# Side-chain substitutions in a minibinder against RsfS

The binder covers a surface of ribosomal silencing factor RsfS, from a Clostridiaceae bacterium, where a sheet meets neighbouring helices and loops. Aromatic and aliphatic side chains lie there among many acidic ones, and the 84-residue minibinder faces them mainly with its strands.

Target sequence: MARSLQLAEQIETILDSKNGQDIEILKIDAKTTLADYFVIVTGSSTIHVKTLADEVVFQIKEKLDISPGHIEGLEDRRWVLIDYGDVVVHVFHQEERNFYDLERLWTATDSIRDHKTAEEQSL

Starting binder sequence: QEVLVTVLEADEPLDLEDYLGPDLLSMVIIIARSDEAARRAFRRADRAVREARRRGYRARVYTWRKGDEIIIMLVIGPDPDAHR

Structure prediction before any mutation:
């Protein structure tokens, strides 16, 4: 059962409630063991990025009693990474969203070269 | 623009030339299973990021503990503002 999808969708709802822009849920479990899903959102300013990140952490703790294992990028607030294990949340400032292009990296299946995944796909 | 995602174990070589290109966006995920392996892999990754930036690329490295593993994640791509 996709409990990680349910978490990703709850995070999406929270981000939407705080006017997060361009929210995407990417399924990556077939490509790596890093996570099952990425949730990606854009904030309009560094303050908005912080608001989005803080709200996710607060509401997921209040509603589900789940805390992230790690948060990275809070200092400059241009790419905040929140690791919930099977779901990783990426909160970007618009400039970083355009550059780091995680949707393209993780949806372009013909361009992904994962040594462990390639071994598992061999005959 | 081309993309490349590579997953490495911490003891596998990190050859920066494989991840550089004028139309290439690369992500490298390095998985370490001990603090010592992680420190060595991070030093190599950090050096690669600094070299990529010196060559006019935009690059970033994140590292964090995830369960019993340490994840080192690099993203490297051409910097539209770096003209030489």
């Amino acid at each position: 059962m996709a409990r990680s999808l349910q978490l990703a969708e709850q995070i999406e709802t929270i981000l939407d409630s705080k006017n997060g822009q361009d929210i995407e849920i990417l399924k990556i479990d077939a490509k790596t063991t890093l996570a099952d899903y990425f949730v990606i959102v854009t904030g309009s300013s560094t303050i908005h990025v912080k608001t989005l990140a803080d709200e996710v952490v607060f509401q997921i703790k209040e509603k589900l009693d789940i805390s992230p294992g790690h948060i990275e990028g809070l200092e400059d607030r241009r790419w905040v990474l929140i690791d919930y294990g099977d779901v990783v949340v990426h909160v970007f400032h618009q400039e970083e969203r355009n550059f780091y292009d995680l949707e393209r990296l993780w949806t372009a299946t013909d361009s992904i070269r994962d040594h462990k995944t390639a071994e598992e796909q061999s005959l | 623009q081309e993309v490349l995602v590579t997953v490495l174990e911490a003891d596998e070589p990190l050859d920066l030339e494989d991840y550089l290109g004028p139309d290439l966006l690369s992500m490298v995920i390095i998985i370490a299973r001990s603090d010592e392996a992680a420190r060595r892999a991070f030093r190599r990754a950090d050096r690669a990021v600094r070299e990529a930036r010196r060559r006019g690329y935009r690059a970033r490295v994140y590292t964090w503990r995830k369960g019993d593993e340490i994840i080192i994640m690099l993203v490297i791509g051409p910097d539209p503002d770096a003209h030489r």

All structures and binding outcomes here are computed predictions, not measurements. Each step makes one substitution in the working design, meaning the best variant so far, and is compared with it.

Step 1. Here's the takeaway for K66L, in the binder's third strand: predicted binding deteriorates sharply. Lys66 forms a salt bridge with target Asp83, hydrogen-bonds to the backbone of target Leu34 and Gly85, and rests against Leu34. Leucine cannot supply the polar bonds, which may be why the variant has no reliable bound arrangement. Lys66 stays.

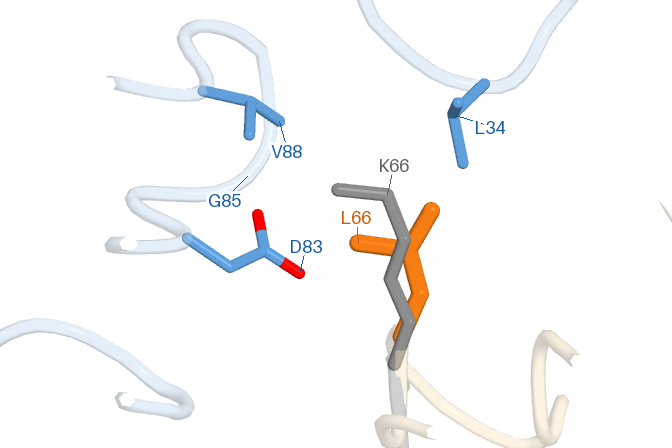
K66L laid onto the earlier pose, with the old side chain gray, the new one orange, and target Leu34, Asp83, Gly85 and Val88 blue. Throughout, dashed lines are the polar contacts of just the one model drawn; the discussion ignores those that don't recur across predictions.

Step 2. The predicted effect of V61A, also in the third strand, is a large improvement. Val61 has no consistent target contact, and alanine only grazes target Glu72. The gains appear elsewhere: binder Arg58 pairs with target Glu95, while binder Thr63 and Arg65 make backbone hydrogen bonds to target Glu72 and Asp83, respectively. A smaller side chain may let the strand settle better against the target. V61A enters the working design.

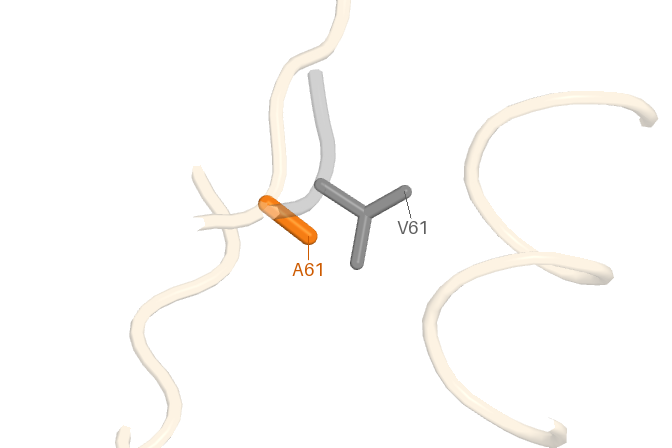
V61A, with no target residue near enough to draw.

Step 3. In the modelled complex, M27I in the second strand is a strongly affinity-reducing change. Met27 lies against target Leu105 and Trp106, whereas the isoleucine variant cannot be placed with confidence. Both residues are hydrophobic, so methionine's reach and flexibility probably matter. Met27 is retained.

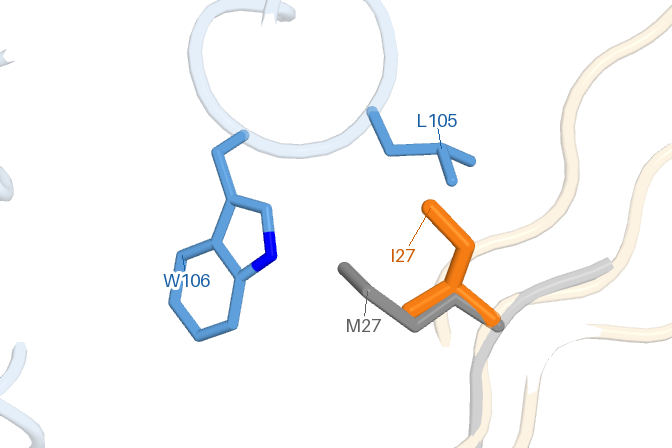
M27I laid onto the earlier pose, beside target Leu105 and Trp106.

Step 4. R60Q, in the third strand, is worth a look because it improves predicted binding. Glutamine keeps arginine's contacts with target Trp79 and Tyr100 but gives up the salt bridge to target Asp76, and binder Lys66 loses touch with target Thr33. These losses do not explain the gain, though they suggest that this salt bridge is dispensable. R60Q is carried forward.

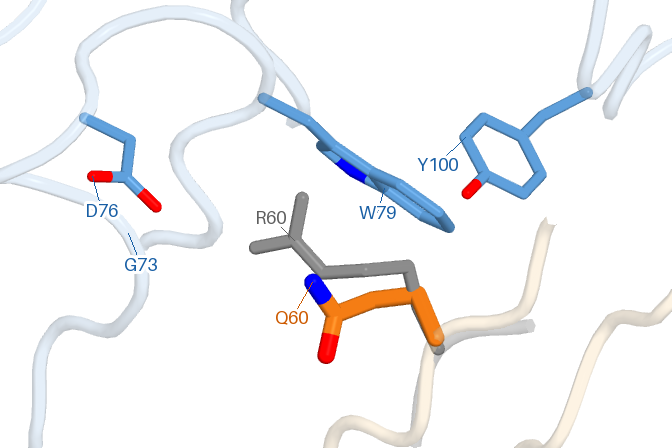
R60Q with target Gly73, Asp76, Trp79 and Tyr100.

Step 5. Under V5H, in the first strand, interaction with the target is expected to be strongly disfavoured. Val5 sits against target Ile112 in the working design, and with histidine no dependable binding mode emerges. A larger, polar ring seems ill suited to this hydrophobic contact, and valine remains.

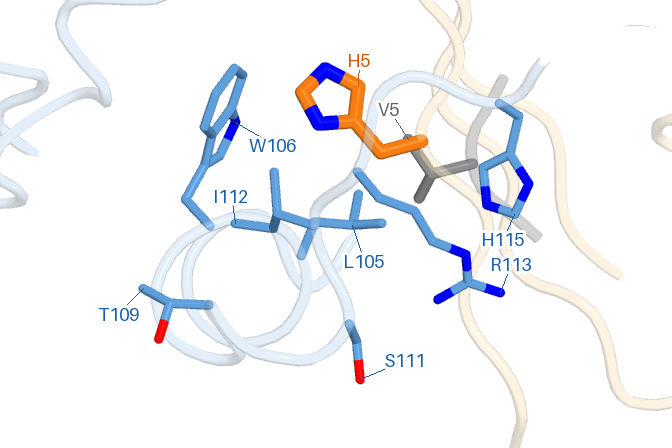
V5H among target residues including Leu105, Trp106, Ser111 and Ile112.

Step 6. Due to I31T, in the second strand, the modelled interaction is severely undermined. Ile31 contacts target Leu34 and His115, but threonine holds neither and the binder shifts. Its first strand gains contacts with target Leu105 and Trp106, while binder Ile29, Arg58 and Thr63 lose links to target Leu34, Glu95 and His70, respectively. Isoleucine's nonpolar bulk may anchor the binder, and it stays.

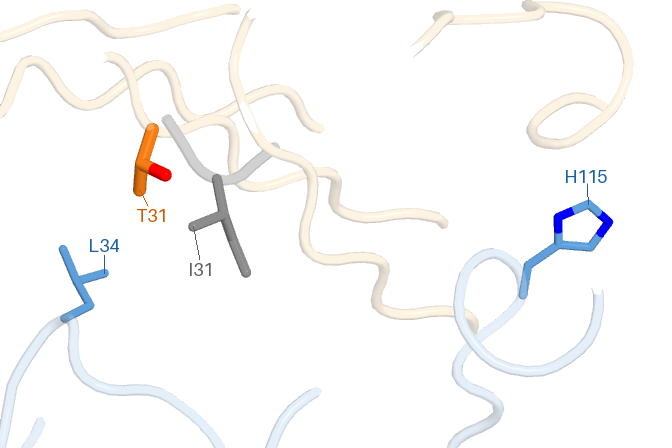
I31T with target Leu34 and His115.

Step 7. The takeaway for Q60W, back in the third strand, is that computed binding falls steeply. Gln60 fits against target Trp79 and Tyr100, but tryptophan leaves the binder's placement uncertain. Since arginine and glutamine are both accommodated, this site may accept a slender, flexible chain more readily than a broad ring. The working design keeps Gln60.

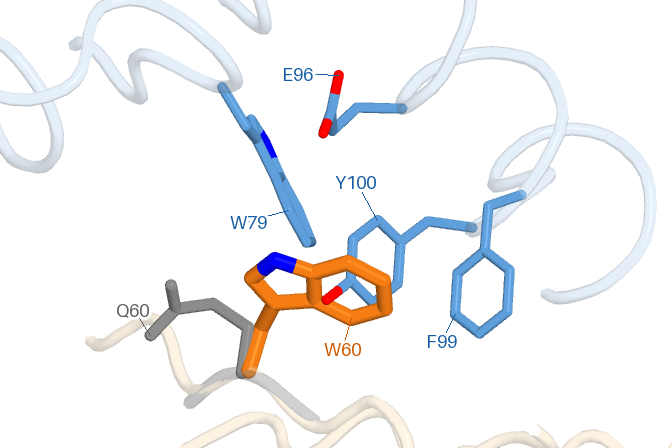
Q60W laid onto the earlier pose, with target Trp79, Glu96, Phe99 and Tyr100.

Step 8. Judged against the working design, the effect of R65P in the third strand is a large reduction in predicted binding. Arg65 makes a backbone hydrogen bond to target Asp83, whereas proline merely brushes target His70. The binder moves, gaining contacts with target Leu105 and His70, but its Thr63 loses hydrogen bonds and its Ile31 leaves target Leu34. Proline lacks an amide hydrogen and probably disrupts the strand's bonding to the target. Arg65 is kept.

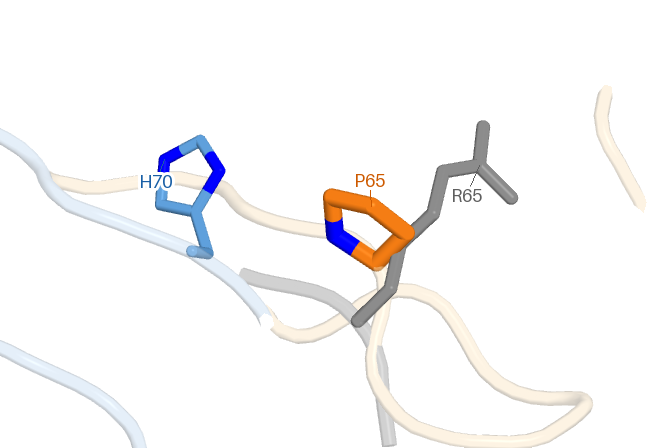
R65P near target His70, with the old binder laid onto the new pose.

Step 9. For the binder in complex with the target, E69A in the fourth strand greatly reduces predicted affinity. Glu69 only skims target Leu34 and His115, yet the alanine variant yields no trustworthy complex. Such faint contacts do not account for the drop. Glutamate stays.

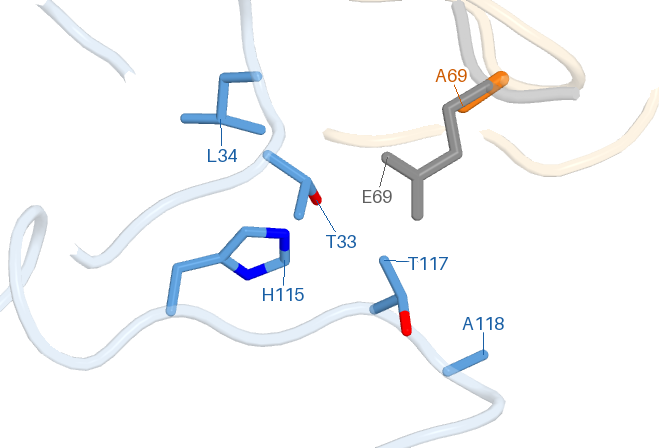
E69A laid onto the earlier pose, with target residues including Thr33, Leu34 and His115.

Step 10. E2K, in the first strand, deserves a look because it badly impairs modelled binding. Glu2 hardly reaches target Arg104, and with lysine the binder has no well-defined position. Repulsion from that arginine is possible, but so marginal a contact is weak evidence. The substitution is set aside.

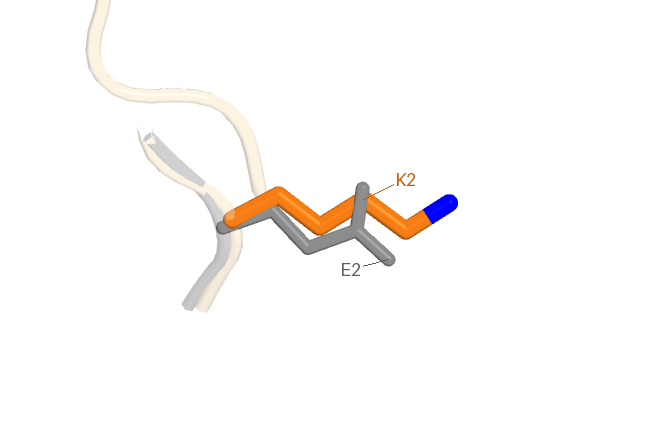
E2K laid onto the earlier pose, with no target residue near enough to draw.

Step 11. Under F42R, in the binder's first helix, interaction is predicted to be favoured. Phe42 makes no lasting target contact, while arginine forms a salt bridge with target Glu72. Binder Tyr62 also gains contact with target Gly73, although binder Thr63 gives up hydrogen bonds to target His70 and Glu72. The new charge pair plausibly outweighs those losses, and F42R joins the working design.

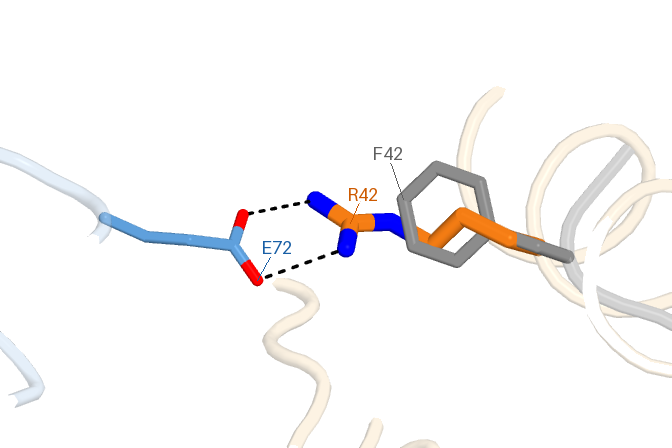
F42R with target Glu72.

Step 12. With E2W, in the first strand, the computed interaction is essentially undisturbed. The glancing contact with target Arg104 disappears, and binder Val5 no longer leans on target Ser111. Read alongside step 10, this suggests that lysine's positive charge matters more than the loss of glutamate. The working design is unchanged.

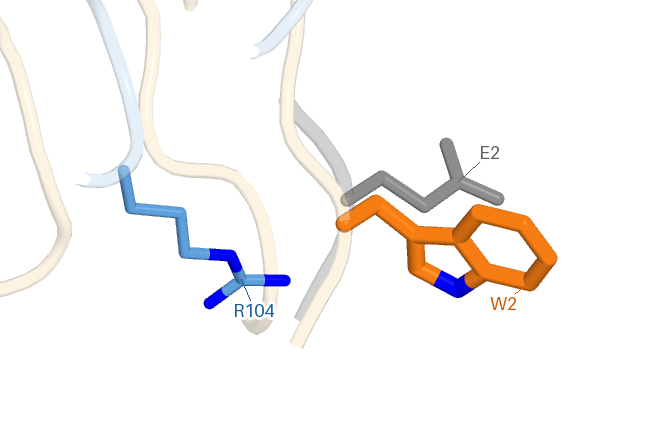
E2W with target Arg104.

Step 13. Here's the takeaway for V75A, in the fourth strand: predicted binding deteriorates. Val75 spans target Tyr100 and Leu105, but alanine reaches only Tyr100. Binder Gln60 also loses its packing with Tyr100, as does binder Val5 with target Ser111. Trimming the side chain probably leaves this hydrophobic patch underfilled. Val75 remains.

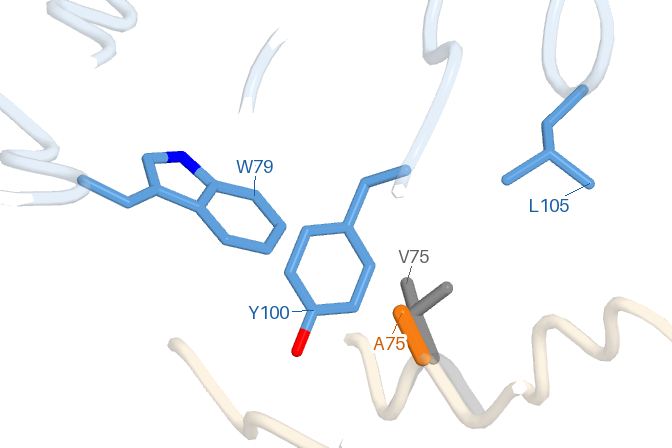
V75A with target Trp79, Tyr100 and Leu105.

Step 14. The effect of E69V, in the same strand, is a large reduction in expected binding. Glu69 now lightly touches target Thr33 and Leu34, and valine, like alanine, gives no convincing bound structure. The contacts again offer little explanation, though the two results suggest a preference for a polar or acidic residue. Glu69 is retained.

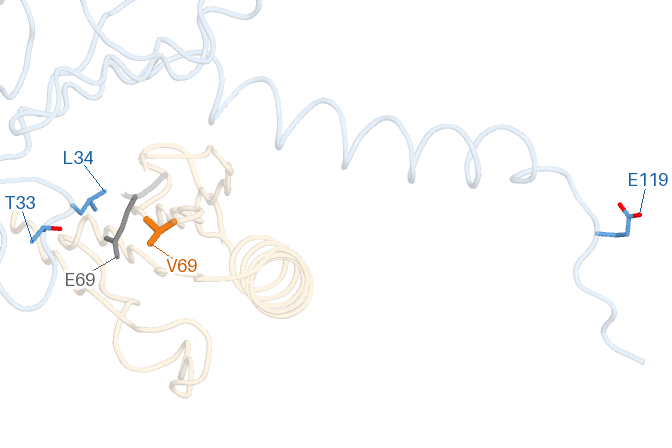
E69V with target Thr33, Leu34 and Glu119.

Step 15. In the modelled complex, Y62A in the third strand is an affinity-reducing change. Tyr62 lies across target Glu72, Gly73, Trp79 and Leu81 and hydrogen-bonds to the backbone of Trp79. Alanine retains only a nonpolar contact with Trp79. Ring and hydroxyl may both contribute, but this substitution cannot separate them. Tyrosine stays.

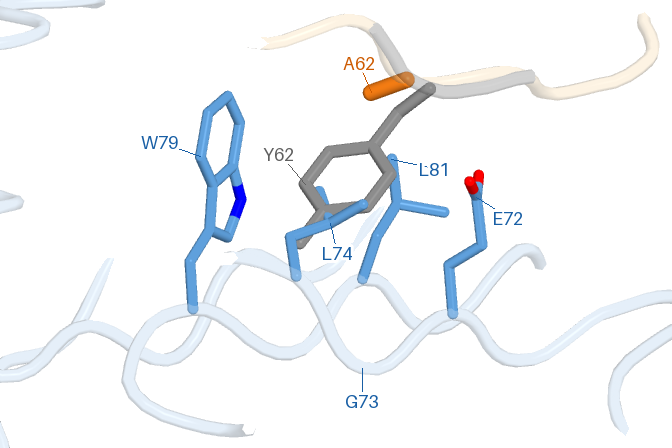
Y62A with target residues including Glu72, Gly73, Trp79 and Leu81.

Step 16. Due to I29Y, in the second strand, the predicted interaction is greatly weakened. Ile29 nestles against target Leu34, Trp106 and Ile112, and tyrosine loses Ile112. Binder Val7 picks up that residue, but binder Val5, Met27 and Ile31 lose packing with target Ser111, Trp106 and His115, respectively. The larger ring may wedge neighbouring contacts apart. Ile29 is kept.

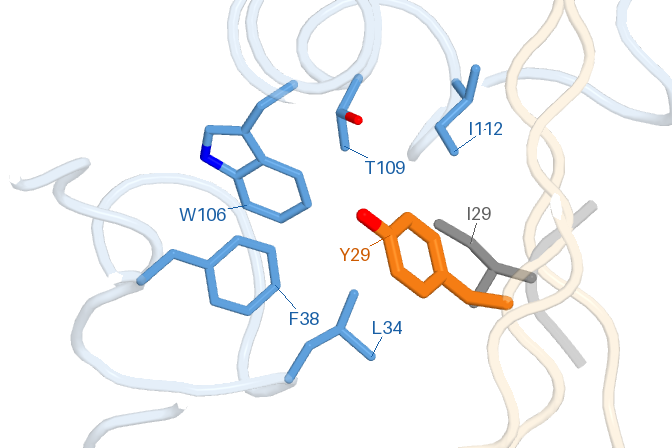
I29Y with target residues including Leu34, Phe38, Trp106 and Ile112.

The best design overall carries V61A, R60Q and F42R. Its predicted binding is far better than that of the starting design, and its interface is modelled with confidence.

Final binder sequence: QEVLVTVLEADEPLDLEDYLGPDLLSMVIIIARSDEAARRARRRADRAVREARRRGYRAQAYTWRKGDEIIIMLVIGPDPDAHR

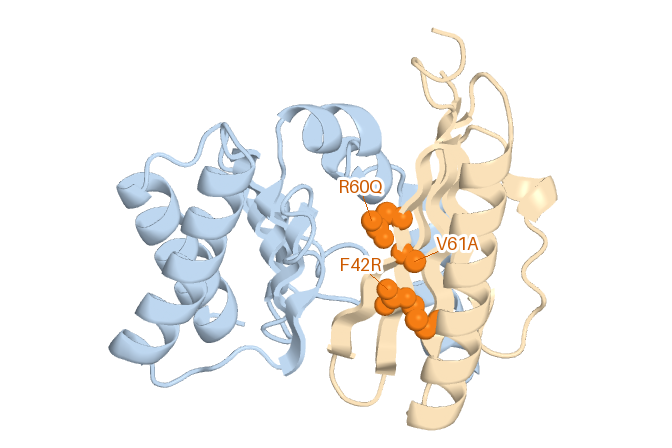
The final complex, with the target pale blue, the binder pale orange, and the side chains from V61A, R60Q and F42R as orange spheres.

The predictions favour a binder that meets this target's hydrophobic surface with closely sized side chains: Val5 against target Ile112, flexible Met27 against Leu105 and Trp106, Ile29 and Ile31 around Leu34, and Val75 across Tyr100 and Leu105. Along the binder's third strand, they favour glutamine at 60, a small residue at 61, tyrosine at 62, a backbone free to hydrogen-bond at 63 and 65, and lysine at 66. Binder Trp64 and Met73 also make broad hydrophobic contact, though neither is varied here.

Positive charge appears useful where it has an acidic partner. In the final model, binder Arg42 pairs with target Glu72, Arg58 with Glu95 and Glu96, and Lys66 with Asp36 and Asp86, although position 60 shows that a salt bridge is not always preferred. The predictions argue against bulky rings at binder positions 5, 29 and 60, isoleucine at 27, smaller residues at 31, 62 and 75, proline at 65, lysine at 2, and nonpolar replacements for Lys66 or Glu69.